Interviewer: The target is a 2Fe-2S iron-sulfur cluster binding domain-containing protein from a Saprospiraceae bacterium.

Target sequence: MEWLTVYIRDKNQIDHAIQIPNEASYSLMELLKASELPILGTCGGMALCASCHIYVHSENILPGMKDAEELLLDSLVNSQTNSRLSCQIPVGDYLDQLIIEIADQ

Starting nanobody, numbered sequentially along the chain: QVQLVESGGGLVQAGGSLRLSCAASRSTDDILLMGWYRQAPGKQRELVADIGRRGGTRYADSVKGRFTIARDNAKNTAYLQMNSLKPEDTAVYYCNAMDRRQLGDGLWGQGTQVTVSS

Structure prediction before any mutation:
Amino acid sequence: MEWLTVYIRDKNQIDHAIQIPNEASYSLMELLKASELPILGTCGGMALCASCHIYVHSENILPGMKDAEELLLDSLVNSQTNSRLSCQIPVGDYLDQLIIEIADQ
Amino acid sequence: QVQLVESGGGLVQAGGSLRLSCAASRSTDDILLMGWYRQAPGKQRELVADIGRRGGTRYADSVKGRFTIARDNAKNTAYLQMNSLKPEDTAVYYCNAMDRRQLGDGLWGQGTQVTVSS
């Protein structure tokens, strides 16, 4: 099984590297949650897409945003040009060496 | 082990400018992200600006348009140009880096004081 490396700054400013399986049936969010890191620190109790808000600091070419993702990100006060929703990013080869930061609300 | 050496702080009058530098002691290949945080007395440390290896930048809303972050990968150095300084910018400024060889708490400088007098 091919493994990809993702570098993560969590909401507490702690830096991690995780290994994720290259399995297209998963989203990036699902593998981040499975890593047992404190990656989603301000969950609102409901499974809201905003809780999967990340900043992408590397130049990986990710699948483009759909309209729903763009609209949700436009509604967030802490959104930046490098914001994505990790639930909207399928796992694929393009994630290798990804550098992300978990957005804090 | 990489160390961060900060310079450029000081006392300046409102409306003035300062330029902070942060030099990493080793190769840039492993320094994935560099940035500046600040902490005023009695307040929590907050992001000011950061920059990735390839030049992507982020700024706090309170400093947008006044501060510019840049990175010289050949010199392993990040720069924070601070223009139009306000008394509210008074804080200790800390350089920070994500080094893929030294994960965890990250790399932090010892801080440099910036004081903006009215």

Designer: Every structure and binding outcome here is computed, not measured.

Interviewer: The first step is M98->H. This CDR3 methionine lies against the target's R9, D15 and I99. What happens?

Designer: Predicted affinity decreases sharply, and the nanobody no longer settles into a reliable position. Histidine is more polar and less flexible, so it probably makes a poor substitute beside the hydrophobic I99. M98 stays.

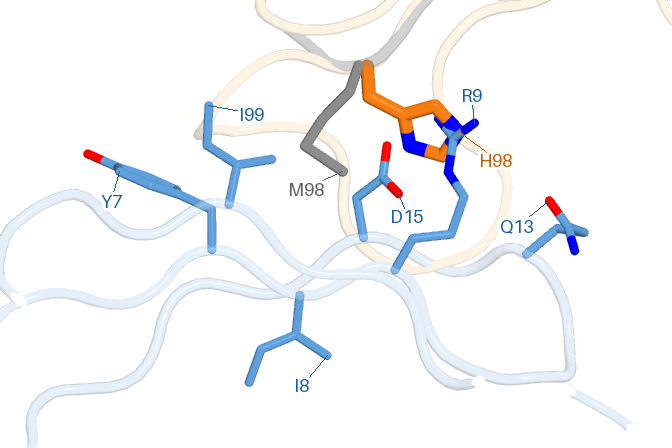
M98->H overlaid on the earlier pose near target R9, D15 and I99, with the old side chain gray, the new one orange and target residues blue. Here and below, any dashes link polar atoms that lie close in one sampled model; the text follows the consensus of the predictions, so the two can differ.

Interviewer: What about A97->Y next door, where alanine only grazes the target's R9 and D15?

Designer: Predicted binding is essentially unchanged. Tyrosine makes the same marginal contacts, which suggests its ring points away from the target. Alanine is kept.

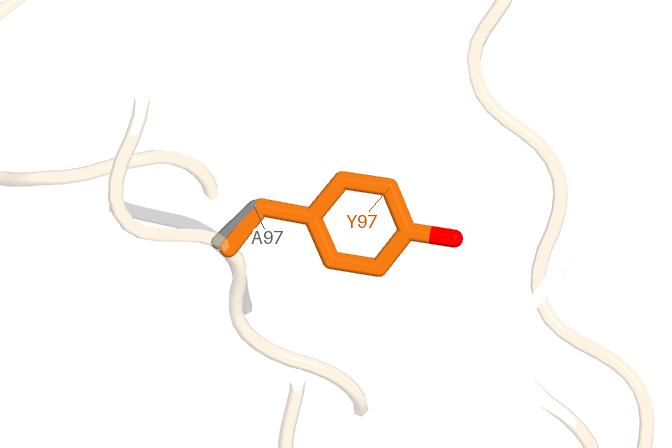
A97->Y, with no target residue close enough to draw.

Interviewer: Take R100->K + G106->Y. In CDR3, R100 rests on the target's Y7, while G106 brushes its D15.

Designer: Computed binding goes down steeply, leaving no trustworthy arrangement of the complex. Lysine lacks arginine's flat guanidinium group for stacking on a ring, and tyrosine may crowd the glycine's site. Either could be responsible, and both are dropped.

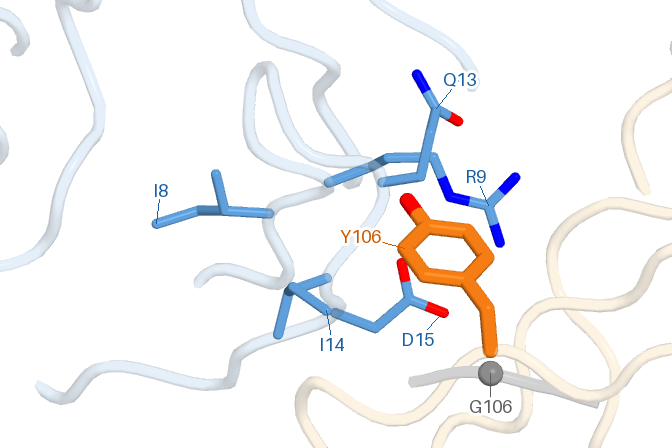
G106->Y overlaid on the earlier pose near target R9, Q13 and D15.

Interviewer: And G104->A + G106->V? Besides G106's light contact, G104 shares a backbone-to-backbone hydrogen bond with the target's D15.

Designer: The pair is predicted to be highly damaging, and docking becomes uncertain. Glycine allows backbone angles and close approaches that other residues resist, so the loop may lose its fit along the target's strand. The two effects can't be separated, and both glycines remain.

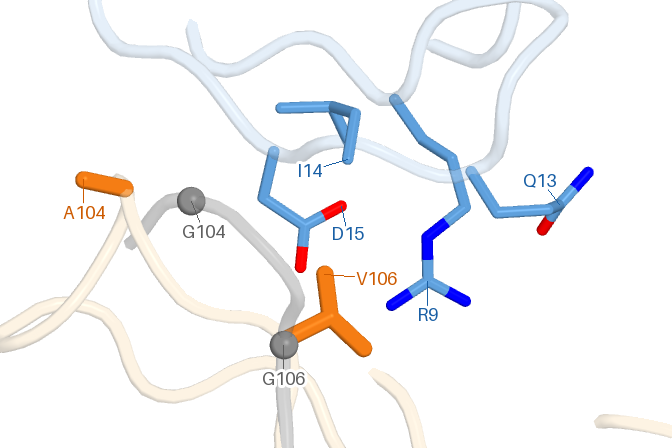
G104->A + G106->V overlaid on the earlier pose beside target R9, Q13, I14 and D15.

Interviewer: How does R100->Y fare, replacing the arginine that lies on the target's Y7?

Designer: It is predicted to destabilize the complex severely, with no dependable binding position. An aromatic ring evidently doesn't substitute here. Arginine's reach and flat, charged tip may matter together, so it stays.

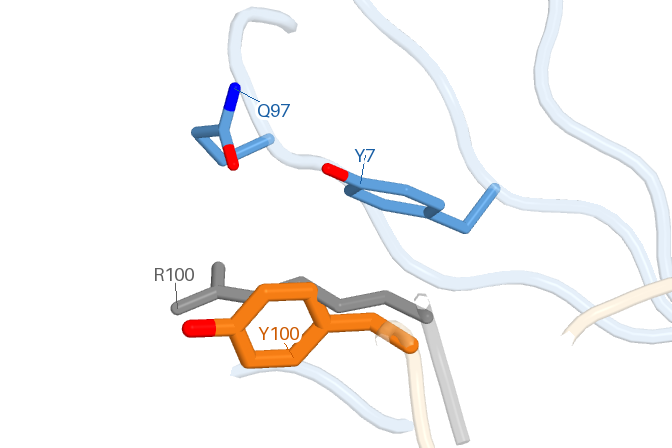
R100->Y beside target Y7 and Q97.

Interviewer: Next is L103->P. This CDR3 leucine covers the target's D15, H16 and A17.

Designer: Predicted binding is greatly reduced, and the nanobody's placement becomes unclear. Proline offers less hydrophobic surface and constrains the backbone, which could disturb the neighboring G104 hydrogen bond. We still have the starting design.

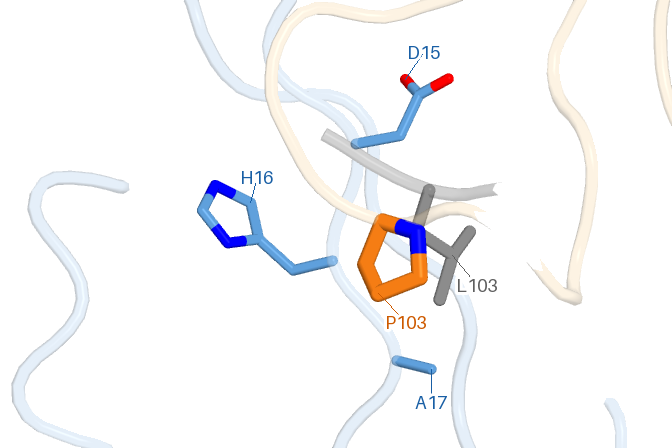
L103->P beside target D15, H16 and A17.

Interviewer: In CDR2, R58 touches the target's Q80 and forms a salt bridge with its E101. What does R58->S do?

Designer: Predicted affinity increases, making this the best design so far. Serine only skims the target's V56, H57 and N82, but the surroundings rearrange. The binder's D50 leaves the like-charged target E101 and hydrogen-bonds to target H57. Binder Y37 gains a hydrogen bond to target R9, and binder L33 reaches target I99, though binder R54 loses its packing on target E59. Removing the long arginine probably permits a better seating that outweighs the salt bridge.

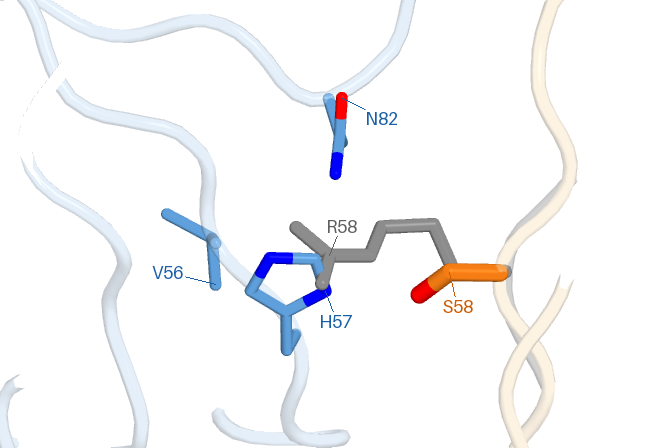
R58->S near target V56, H57 and N82, with the old binder overlaid on the new pose.

Interviewer: On that background comes M98->F, again replacing the methionine against the target's R9, D15 and I99.

Designer: Computed binding goes down. Phenylalanine keeps those contacts and adds the target's Y7 and I8, but the binder loses Y37's hydrogen bond to R9, D50's packing on H57 and D61's on Q80. In this design, the ring may shift the nanobody at the expense of other contacts. Methionine is retained.

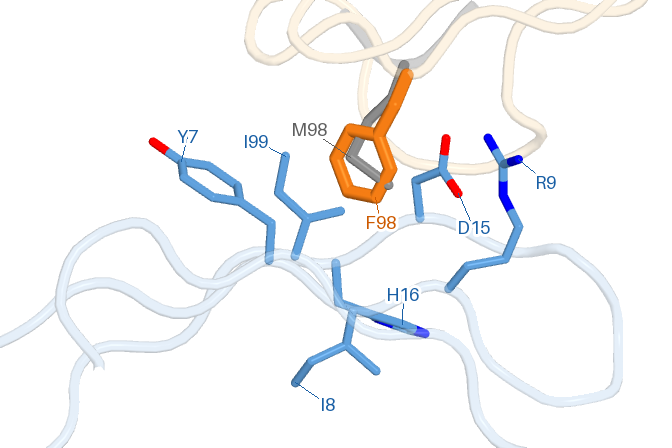
M98->F among target Y7, I8, R9, D15 and I99.

Interviewer: What about D105->E? The CDR3 aspartate makes only faint contact with the target's Q13 and I14.

Designer: It is predicted to be tolerated, without a clear gain. The longer glutamate lies against target I14, while binder D50 loses its packing on target H57. These may offset each other, and D105 stays.

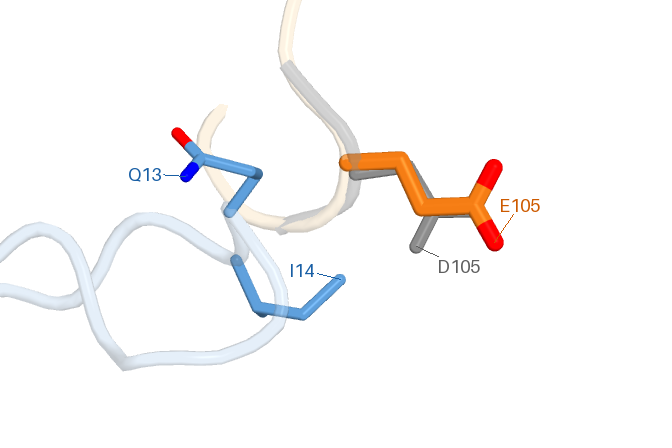
D105->E beside target Q13 and I14.

Interviewer: Now G56->F in CDR2, where the glycine's backbone hydrogen-bonds to the target's E59.

Designer: Predicted binding is greatly improved, and this becomes the best design so far. The ring spreads over the target's H57, S58 and E59. It likely buries loop surface that glycine left uncovered, since even polar residues offer flat faces and carbon atoms to pack against.

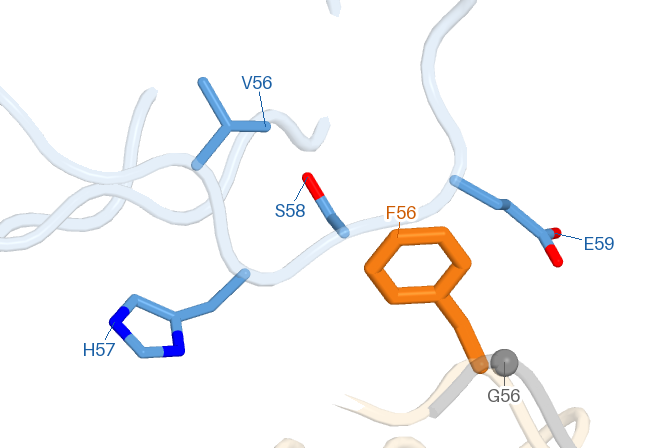
G56->F beside target V56, H57, S58 and E59.

Interviewer: Then S58->V + M98->F. The binder's serine lightly touches the target's V56, H57 and N82, and its methionine still meets R9, D15 and I99.

Designer: The combination is predicted to be advantageous, and both mutations are carried forward. Binder V58 packs against target H57, as does the framework's L47, while F98 again adds target Y7 and I8. Since M98->F alone reduced predicted binding earlier, F56 or V58 may help accommodate it, or valine may supply the whole gain. This step can't tell us which.

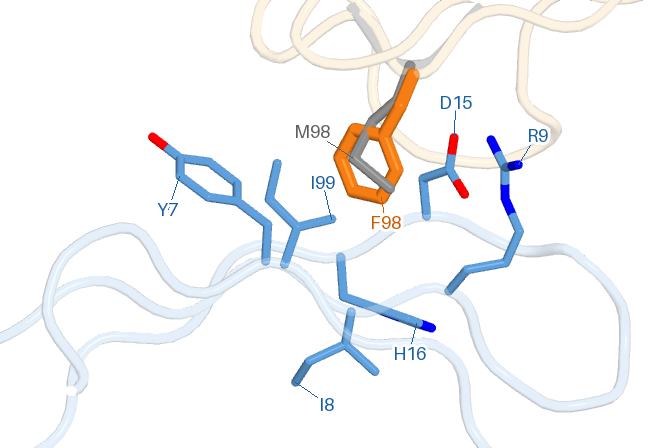
M98->F among target Y7, I8, R9, D15 and I99.

Interviewer: Consider G52->T + D105->E. G52 in CDR2 has no consistent target contact, and D105 grazes the target's Q13 and I14.

Designer: Computed binding holds about level. Threonine just reaches the target's H57, S58 and E59, and glutamate rests on its I14, but binder F98 loses contact with target I99. The small changes may cancel, and neither mutation is adopted.

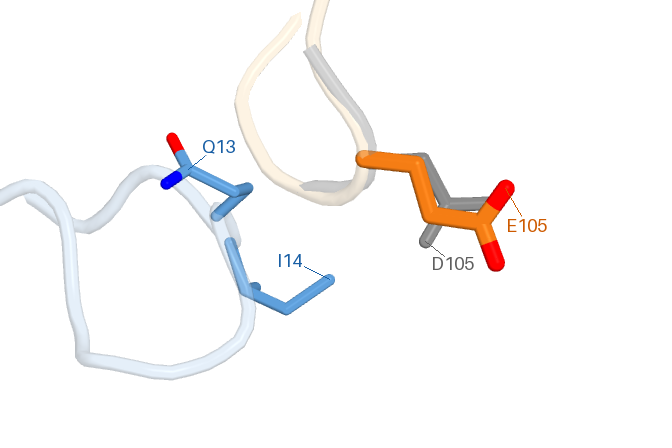
D105->E next to target Q13 and I14.

Interviewer: And G52->T alone, replacing that glycine with no regular partner?

Designer: Again, predicted affinity hardly moves. Threonine brushes the target's H57 and S58, and F98 once more loses target I99, so that loss seems to follow the threonine. Glycine stays.

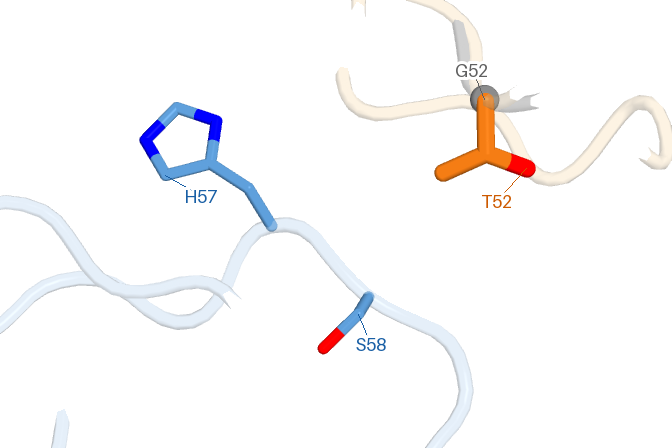
G52->T near target H57 and S58.

Interviewer: What does D105->E do alone in this design, at the fringe of the target's Q13 and I14?

Designer: Predicted binding is unchanged. Glutamate meets target I14 with nothing lost elsewhere, so that contact appears to be worth little. Aspartate is kept.

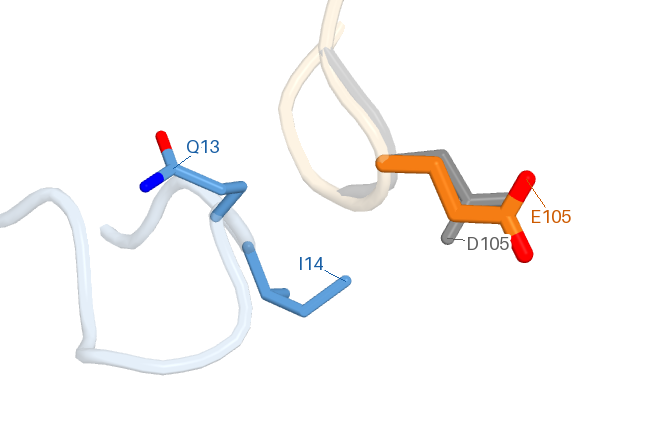
D105->E alongside target Q13 and I14.

Interviewer: R101->D reverses a charge in CDR3, where the arginine has no lasting contact with the target.

Designer: The reversal is predicted to be tolerated, with no real benefit. Aspartate finds no steady partner either, suggesting this position faces solvent. R101 remains.

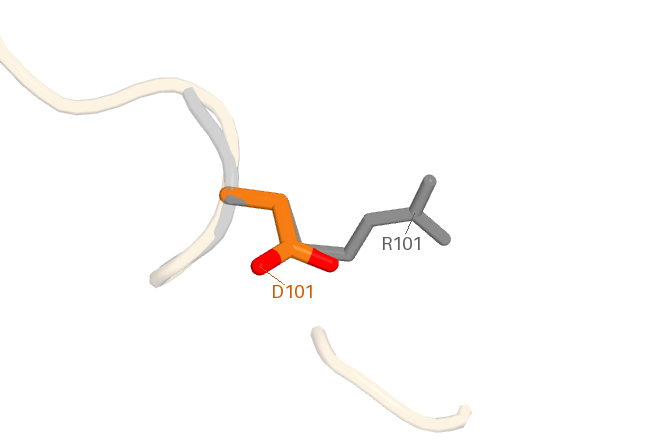
R101->D, with no target residue near enough to show.

Interviewer: How about G106->S, at the glycine that brushes the target's D15?

Designer: Computed binding stays about the same. Serine hydrogen-bonds to the target's R9 and D15 and to the backbone of its Q13, and the backbone of binder A97 gains a bond to R9. These contacts don't explain the flat result, though they may simply replace bonds to water. The mutation isn't kept.

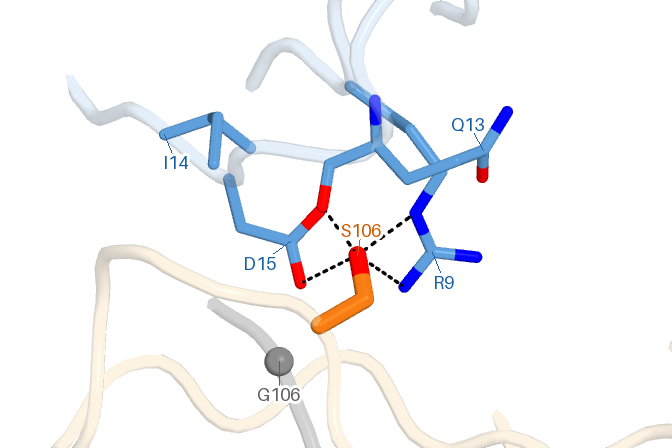
G106->S among target R9, Q13, I14 and D15.

Interviewer: Which design comes out best overall?

Designer: The one carrying G56->F + R58->V + M98->F. Its predicted binding is far better than the starting design's, and its interface is modelled with confidence.

Its sequence is: QVQLVESGGGLVQAGGSLRLSCAASRSTDDILLMGWYRQAPGKQRELVADIGRRGFTVYADSVKGRFTIARDNAKNTAYLQMNSLKPEDTAVYYCNAFDRRQLGDGLWGQGTQVTVSS

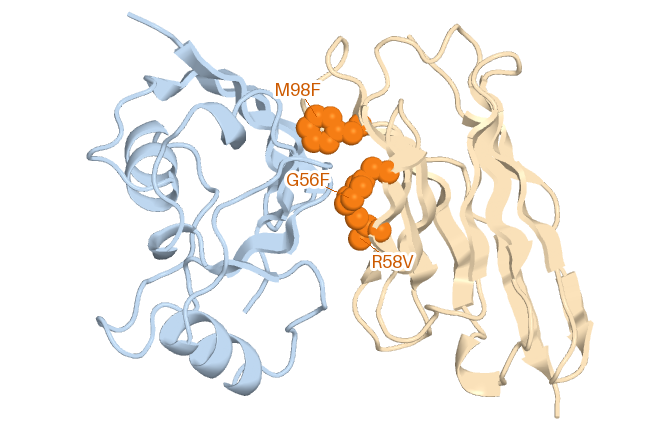
The whole final complex, with the target pale blue, the binder pale orange and side chains that differ from the start as orange spheres.

Interviewer: What does this target want from a binder?

Designer: The predictions favor covering two patches. At the target's H57 to E59 loop, they favor phenylalanine at binder position 56, the clearest single gain, and a compact residue such as valine at 58 in place of arginine. The binder's L33 and L47 also pack on H57, D50 hydrogen-bonds to it, and R54 forms a salt bridge with E59.

On the target's strands, the predictions favor a hydrophobic residue at binder position 98, with phenylalanine succeeding only alongside F56 and V58. They also favor keeping the binder's R100 on Y7 and L103 across D15 to A17. Binder G104 supplies a backbone bond to D15, Y37 and N96 hydrogen-bond to R9, and L32 covers Y7 and I99.

The mutations to avoid, judging by predicted binding, are histidine at 98, tyrosine at 100 and proline at 103, along with the pairs R100->K + G106->Y and G104->A + G106->V. The substitutions tried at binder positions 52, 97, 101 and 105, and serine at 106, make little difference, so extra contacts alone don't guarantee a predicted gain.